Changing a nanobody against glucosamine--fructose-6-phosphate aminotransferase

The target is glucosamine--fructose-6-phosphate aminotransferase from Pseudomonadota.

Target sequence: MSEKFPMILLPASVGAWGADAFSSTLKAELERLRSDVLPIAHAVGAGNRLDDSDLGIIVNEVRSDESRIYARVGVFFAEIIDCVTCGGGSGMRDEAYCELSVTIDRATGEAGFVPL

Starting nanobody, numbered sequentially along the chain: EVQLVESGGGLVQPGGSLRLSCAASGRTYRIRSMAWFRQAPGQEREFVAGIDWRDGSTLYADSVRGRFTNSRDNSKNTLYLQMNSLRAEDTAVYYCAASPPSRRRFDDPEEGYIYWGQGTLVTVSS

Predicted starting complex, target first:
Amino acid sequence: MSEKFPMILLPASVGAWGADAFSSTLKAELERLRSDVLPIAHAVGAGNRLDDSDLGIIVNEVRSDESRIYARVGVFFAEIIDCVTCGGGSGMRDEAYCELSVTIDRATGEAGFVPL
Amino acid sequence: EVQLVESGGGLVQPGGSLRLSCAASGRTYRIRSMAWFRQAPGQEREFVAGIDWRDGSTLYADSVRGRFTNSRDNSKNTLYLQMNSLRAEDTAVYYCAASPPSRRRFDDPEEGYIYWGQGTLVTVSS
């Protein structure tokens, strides 16, 4: 990875690996990243806008091997559907959801995100 | 989060009826559909009946079609399963489940459901 695309670290999540609080720690850490980092734009319909102001994370599945943690996470967000007849030109807000595969290096905390 | 709580299970004789309830609470605006699943001892969990929370359309497993009816009360965020003409084969733990508005399709219908209740036992025996 280059400095133009900085590596994303999840140090709190790595530190919590093996503890009961792992899933809640991962949820909180990911929620702070928002859509600037989380690749969720593909789940927004053509011409619609992404609204991550109330973004939520659910950890659906976790597994690991000797070097990495793998998590399937759900991302709750919203899309804004432009509608000229909706409330004086305001867009309509619709609930949106997609899943990501999160891979975390157990040694470094480096994280990768792949849309599912 | 969304929480789901089932109730209404119990012991009933063959040919009898029961009505199960599933109360949804918390962030219920995250629900797109709800469903009932069941698991008999030693068996895999199987789909029973589903309902789209927006338009009310329903789907039933072949084994229960015509005997079970899904319905909802939107004012109470509650899903009901009316079970009639019960058979011994209907004995199982019944689970309520809910799914988000996802564009992803799943070959296994269970995979799309991310919220689950604790289950309610239905026993059909003489």

All structures and outcomes here are computed rather than measured, so real binding may differ.

The first variant changes the nanobody's Arg27 to Lys in CDR1, and Arg103 to Glu and Arg104 to Tyr in CDR3. Arg27 has no steady partner, Arg104 rests on target Leu116, and Arg103 forms a salt bridge with target Glu79 and a hydrogen bond to the backbone of target Ala43. For this mutant, predicted binding is greatly diminished. No reliable binding arrangement emerges, possibly because Glu103 would put a negative charge near target Glu79. The starting design stays the parent, meaning the best design so far, on which each variant is built.

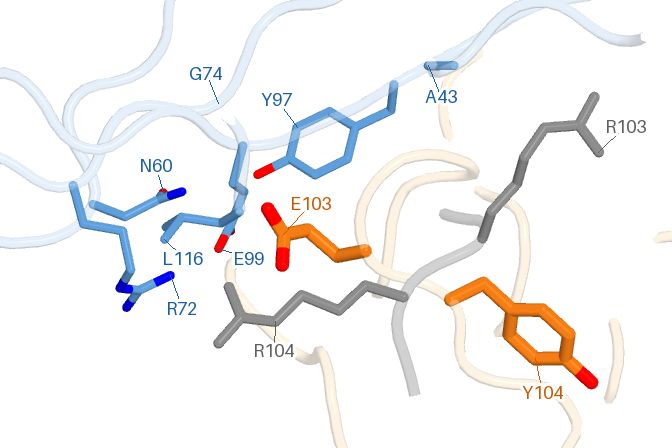
Arg103 to Glu and Arg104 to Tyr are overlaid on the parent's pose, with old side chains gray, new ones orange and target residues, including Ala43, Tyr97 and Leu116, blue. Each close-up shows one of several predicted models, with close polar atoms joined by dashes; the text counts only contacts that most of the models share.

Next come Tyr29 to Arg and Ser33 to Ala in CDR1, with Pro109 to Asn in CDR3. Only Tyr29 has a steady contact, lying against target Glu95. Set against the parent, this variant is a stronger predicted binder. Arg29 makes a salt bridge with Glu95, while Ala33 and Asn109 have no steady partners. Elsewhere, binder Arg27 pairs with target Asp54 and binder Pro101 meets target Phe76, while the binder's Pro100 loses Phe76 and its Arg104 loses Leu116. Matching an acidic patch with a positive charge is the likely benefit, though the changes are not tested separately. All three carry forward as the new parent.

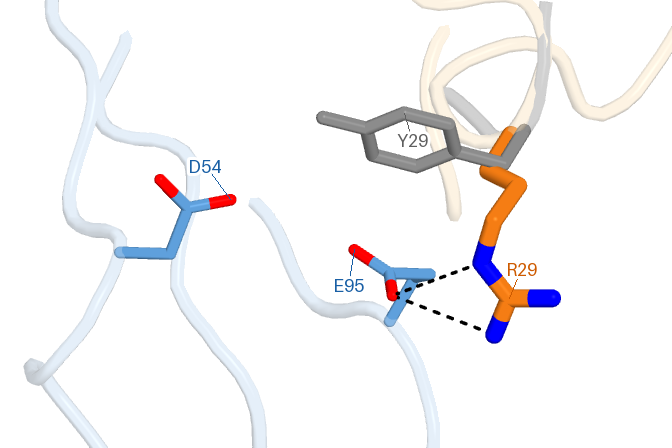
Tyr29 to Arg is shown with target Asp54 and Glu95.

Arg29 to Lys, Arg103 to Gln and Ile114 to Ala alter the partners of target Glu95 and Glu79, plus a CDR3 residue nestled against target Ile58, Phe76 and Tyr97. The call is that predicted binding is sharply down. The nanobody cannot be placed with confidence. Lysine keeps the charge at 29, so the neutral glutamine and the much smaller alanine are the likelier causes.

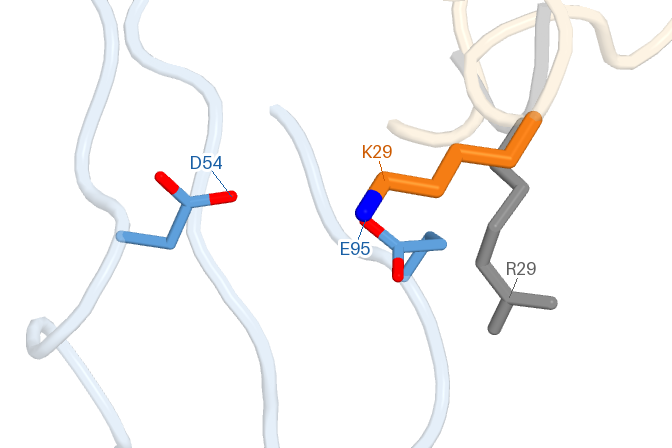
Arg29 to Lys is overlaid on the parent's pose beside target Asp54 and Glu95.

Another variant pairs Arg103 to Ser with Tyr115 to Val. Arg103 reaches target Glu79 and Ala43, and Tyr115, also in CDR3, lies on target Ile58 and Phe76. With these in place, predicted binding falls steeply, and no dependable pose is found. Serine cannot form the salt bridge, and valine probably covers less of the hydrophobic surface than a ring does.

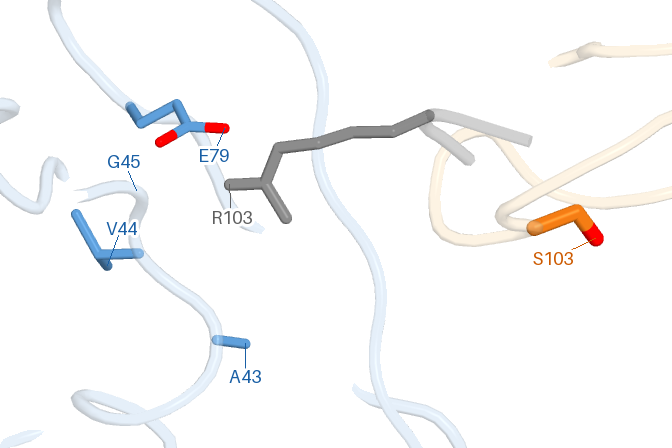
Arg103 to Ser is overlaid on the parent's pose near target Ala43 and Glu79.

Arg103 to His comes with Ile114 to Tyr, replacing the partner of target Glu79 and the side chain against target Ile58, Phe76 and Tyr97. This sequence is expected to bind far more loosely. Its placement is uncertain, but histidine is short and mostly uncharged, and tyrosine may be too bulky for isoleucine's space.

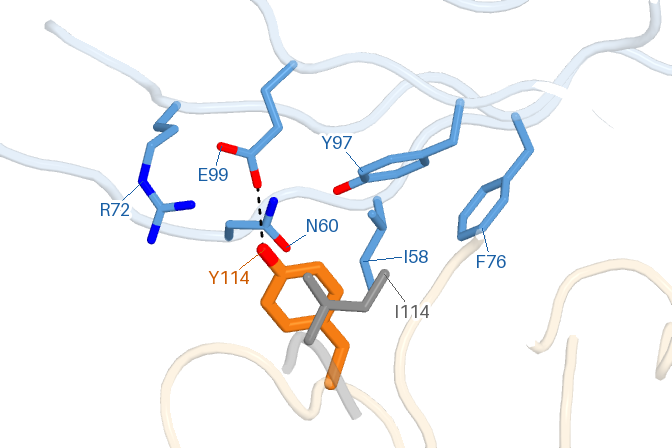
Ile114 to Tyr is shown among target residues including Ile58, Phe76 and Tyr97.

Arg27 to Ala, Arg103 to Ser and Tyr115 to Glu replace the residues that pair with target Asp54 and Glu79 and cover target Ile58 and Phe76. The mutant's computed binding is greatly diminished, with no trustworthy complex to inspect. Removing salt bridges while setting a carboxylate against nonpolar side chains could well account for that.

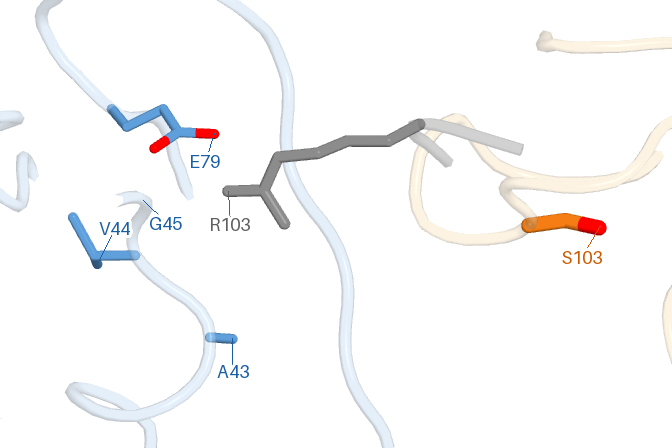
Arg103 to Ser is laid onto the parent's pose with target Ala43, Val44, Gly45 and Glu79.

Arg29 to Tyr restores the original residue at the salt bridge with target Glu95, and comes with Asp107 to Asn and Asn109 to Gly, CDR3 positions without steady contacts. Compared with the parent, this variant is a weaker predicted binder. Tyr29 lies against Glu95 and hydrogen bonds to target Asp54. This suggests that a charge serves the acidic patch better than a neutral hydrogen bond donor, although the CDR3 changes may contribute.

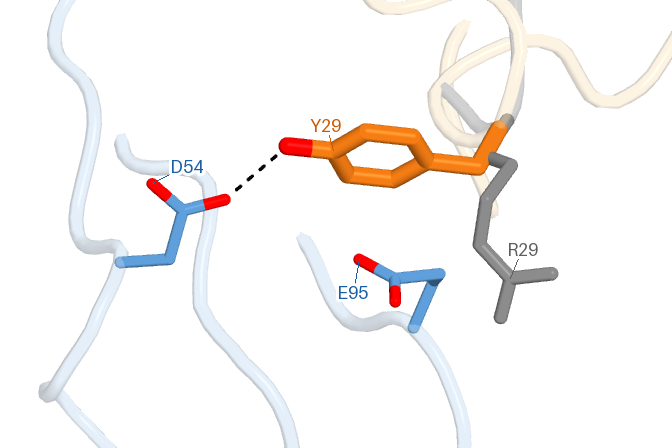
Arg29 to Tyr is shown with target Asp54 and Glu95.

Then come Arg27 to His and Pro100 to Lys. Arg27 pairs with target Asp54, and Pro100 in CDR3 sits against target Tyr97. Here the prediction is that binding is far down. No convincing pose results. Histidine probably gives up the salt bridge, and losing proline's ring may loosen the loop.

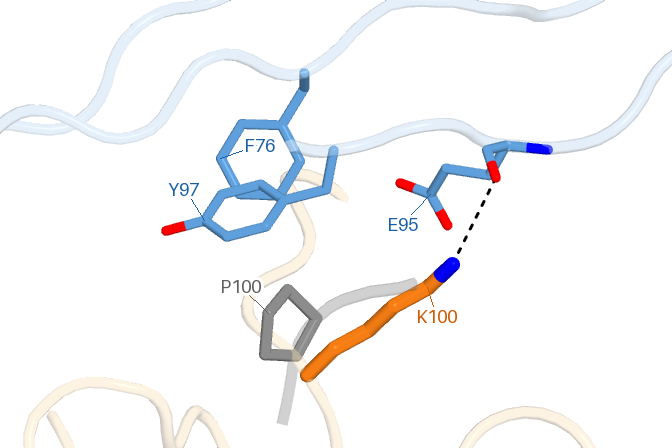
Pro100 to Lys is shown with target Phe76, Glu95 and Tyr97.

Arg29 to Lys, Arg103 to Tyr and Tyr115 to Leu alter the partners of target Glu95 and Glu79 and the ring over target Ile58 and Phe76. With these changes, modelled binding falls a long way. The nanobody shifts, Lys29 only grazes Glu95, and neither Tyr103 nor Leu115 holds a steady contact. Losing both the charge and the ring at 115 may leave CDR3 poorly anchored.

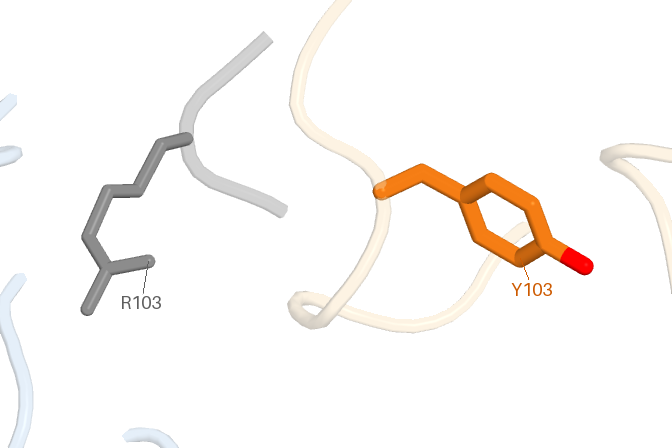
Arg103 to Tyr is shown with the parent laid onto the variant's pose and no target residue near enough to draw.

Arg27 to Ser, Arg103 to Gln and Tyr115 to Asp again involve the salt bridges to target Asp54 and Glu79 and the contact with target Ile58 and Phe76. The sequence is predicted to bind much more loosely and finds no clear position. Neutral polar groups presumably cannot stand in for the arginines, and aspartate is a poor match for a hydrophobic surface.

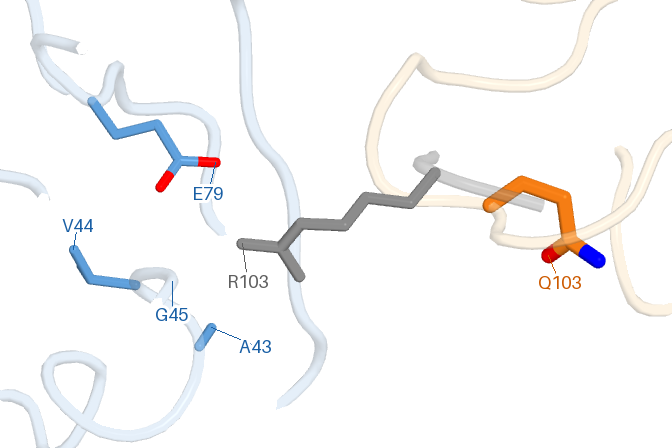
Arg103 to Gln is overlaid on the parent's pose near target Ala43 and Glu79.

Arg103 to Lys is combined with Tyr115 to Phe. The arginine engages target Glu79 and the Ala43 backbone, and the tyrosine covers target Ile58 and Phe76. For this mutant, predicted binding is enhanced. Lys103 keeps the salt bridge without the backbone hydrogen bond, Phe115 covers the same residues, and binder Arg30 gains a hydrogen bond to the backbone of target Asp54. The charge and the ring thus seem to matter more than the Ala43 bond or the hydroxyl. Which change brings the gain is unresolved, and both carry forward as the new parent.

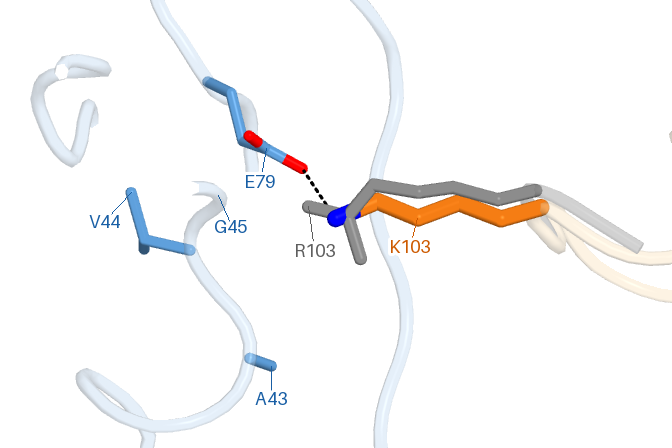
Arg103 to Lys is shown with target Ala43, Val44, Gly45 and Glu79.

On this parent, Pro101 to Lys and Ile114 to Ser change CDR3 residues that share target Phe76 and Tyr97. Pro101 also touches target Glu95 and Ala96, and Ile114 touches target Ile58. With both in place, expected binding falls sharply. The pose is unreliable, plausibly because polar side chains replace compact nonpolar ones against the target's aromatic rings.

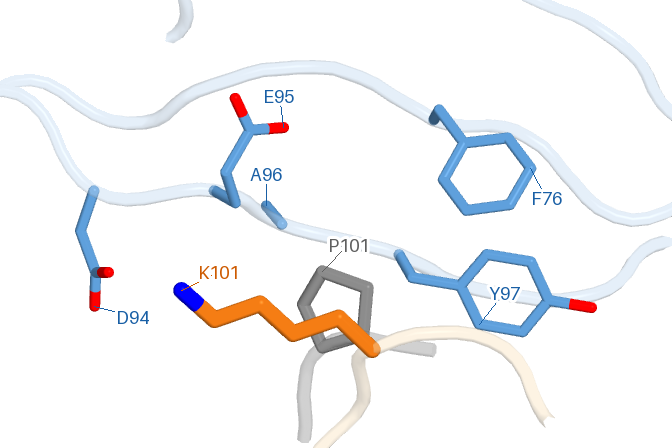
Pro101 to Lys is shown with target residues including Phe76, Glu95 and Tyr97.

Next are Arg29 to Phe and Pro100 to Leu. In the current parent, Arg29 pairs with target Asp54 and Glu95, despite the like charge of nearby target Arg93, and Pro100 rests on target Tyr97. Set against the parent, the variant is a far weaker predicted binder, without a well-defined complex. Phenylalanine offers the acids no charge, and leucine may not hold the loop as proline does.

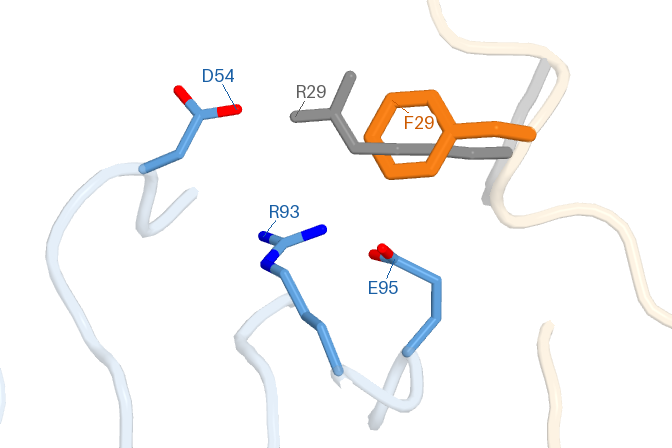
Arg29 to Phe is overlaid on the parent's pose beside target Asp54, Arg93 and Glu95.

Arg27 to Lys and Arg30 to Ala both lie in CDR1. Arg27 pairs with the side chain of target Asp54, while Arg30 bonds to its backbone and leans on target Phe76. The computed call is that binding is heavily down. Lys27 hardly reaches Asp54, and Ala30 still touches Phe76 but lacks the hydrogen bond. Binder Pro100 gains Phe76, and binder Ile114 loses target Ile58. A weakened hold on Asp54 is the likely cause, through either change or both.

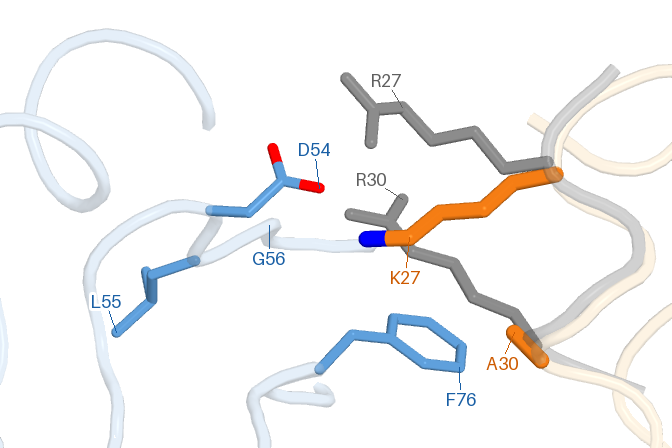
Arg30 to Ala and Arg27 to Lys are shown with target Asp54, Leu55, Gly56 and Phe76.

Pro101 to Ile, Ile114 to Leu and Phe115 to Leu replace residues that together cover target Ile58, Phe76 and Tyr97. With these in place, predicted binding falls steeply. There is no credible pose, so contacts cannot explain the loss. Since all three replacements are hydrophobic, side chain shape or loop stiffness probably matters too.

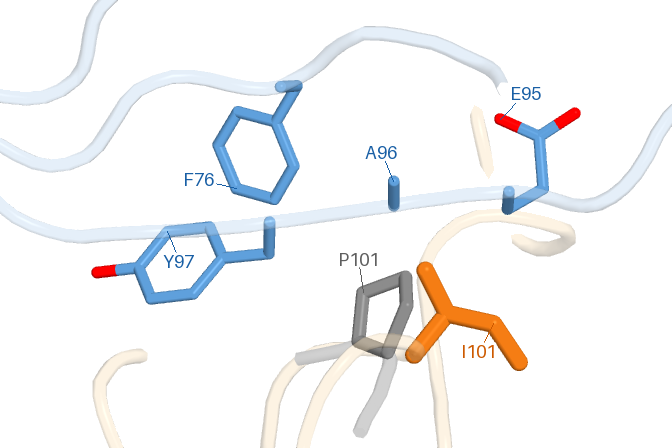
Pro101 to Ile is overlaid on the parent's pose with target Phe76, Glu95, Ala96 and Tyr97.

Pro101 to Val, Lys103 to Ile and Ile114 to Ser involve the same hydrophobic patch and the salt bridge to target Glu79. This sequence is modelled as binding far more loosely, and its position is unresolved. Giving up the proline ring, the charge and the nonpolar bulk at 114 could each contribute.

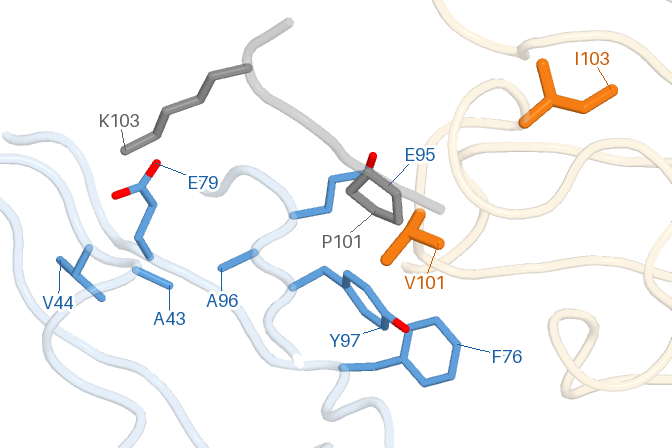
Pro101 to Val and Lys103 to Ile are shown with target residues including Phe76, Glu79 and Tyr97.

Pro101 to Gly with Ile114 to Ser again changes the pair that shares target Phe76 and Tyr97. The mutant's predicted binding is greatly diminished. Gly101 only brushes Tyr97, and Ser114 hydrogen bonds to target Asn60. The binder also loses the Arg29 and Arg30 bonds to target Asp54 and the Lys103 bridge to target Glu79. The nonpolar contacts may therefore help position the charged ones.

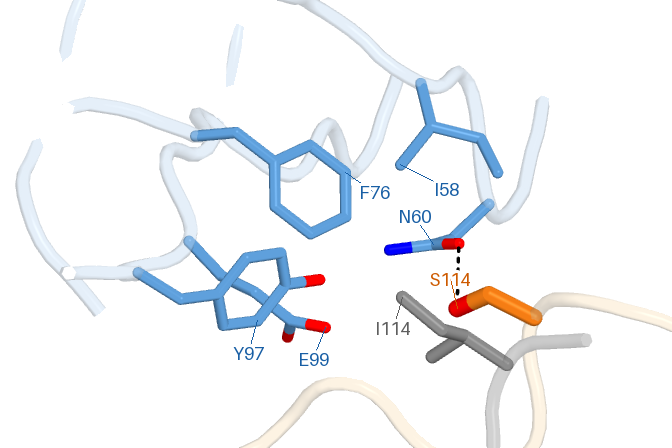
Ile114 to Ser is shown with target residues including Ile58, Asn60 and Tyr97.

Pro101 to Lys and Ile114 to Asn replace the proline against target Phe76 and Glu95 through Tyr97, and the isoleucine against target Ile58, Phe76 and Tyr97. Relative to the parent, this variant is a much weaker predicted binder. Lys101 lies along Tyr97 and pairs with target Glu99, while Asn114 touches Ile58 and bonds to target Asn60. Binder Arg32 picks up target Asp94 and the Glu95 backbone, and binder Pro100 meets Phe76, but the binder's Arg30 hydrogen bond and Lys103 salt bridge disappear. The new polar contacts apparently do not make up for the original fit.

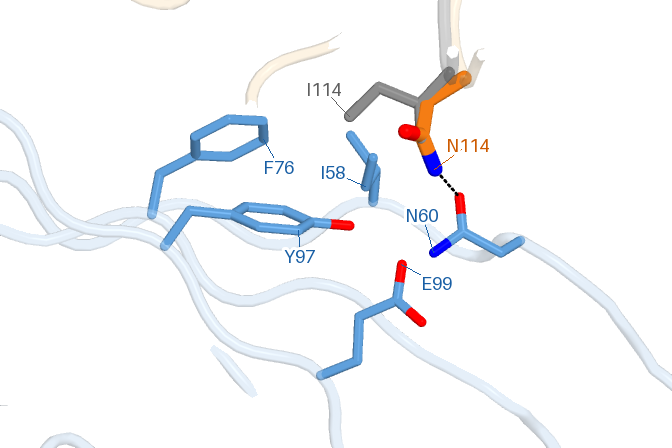
Ile114 to Asn is shown with target Ile58, Asn60, Phe76, Tyr97 and Glu99.

The best design overall carries Tyr29 to Arg, Ser33 to Ala, Arg103 to Lys, Pro109 to Asn and Tyr115 to Phe. It is predicted to bind far better than the start, with moderate confidence in the modelled interface.

Its sequence: EVQLVESGGGLVQPGGSLRLSCAASGRTRRIRAMAWFRQAPGQEREFVAGIDWRDGSTLYADSVRGRFTNSRDNSKNTLYLQMNSLRAEDTAVYYCAASPPSKRRFDDNEEGYIFWGQGTLVTVSS

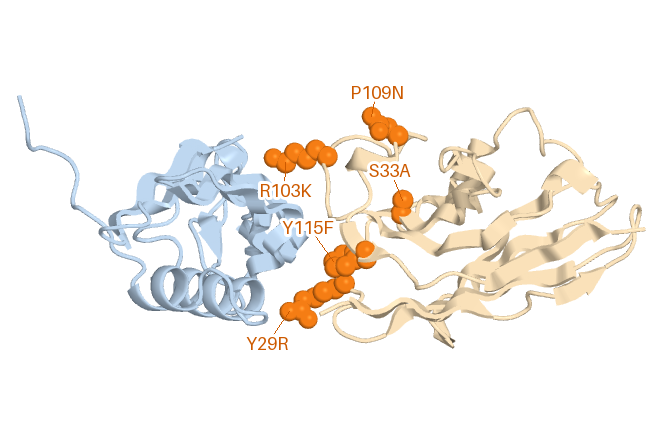
The whole final complex is shown with the target pale blue, the binder pale orange and side chains that differ from the start as orange spheres.

The predictions favor a binder that fits closely over the target's hydrophobic strand residues Ile58, Phe76 and Tyr97 and offers positive charges to the surrounding acids. The fit comes from the nanobody's Pro100, Pro101, Ile114 and an aromatic ring at 115, phenylalanine in the best design. For the charges, binder Arg27 pairs with target Asp54, Arg29 with target Asp54 and Glu95, and lysine or arginine at 103 with target Glu79. Binder Arg30 links the two regions through the target's Asp54 backbone and Phe76. Binder Arg54 in CDR2 also pairs with target Asp94, though no variant tests it.

The predictions disfavor neutral or acidic residues at binder position 103, giving up the CDR1 arginines, replacing either proline, and small or polar side chains at 114 and 115. Even the hydrophobic substitutes for Pro101 and Ile114 appear only in variants with much weaker predicted binding. Because every variant combines changes, these preferences are inferred from the overall pattern and are not established position by position.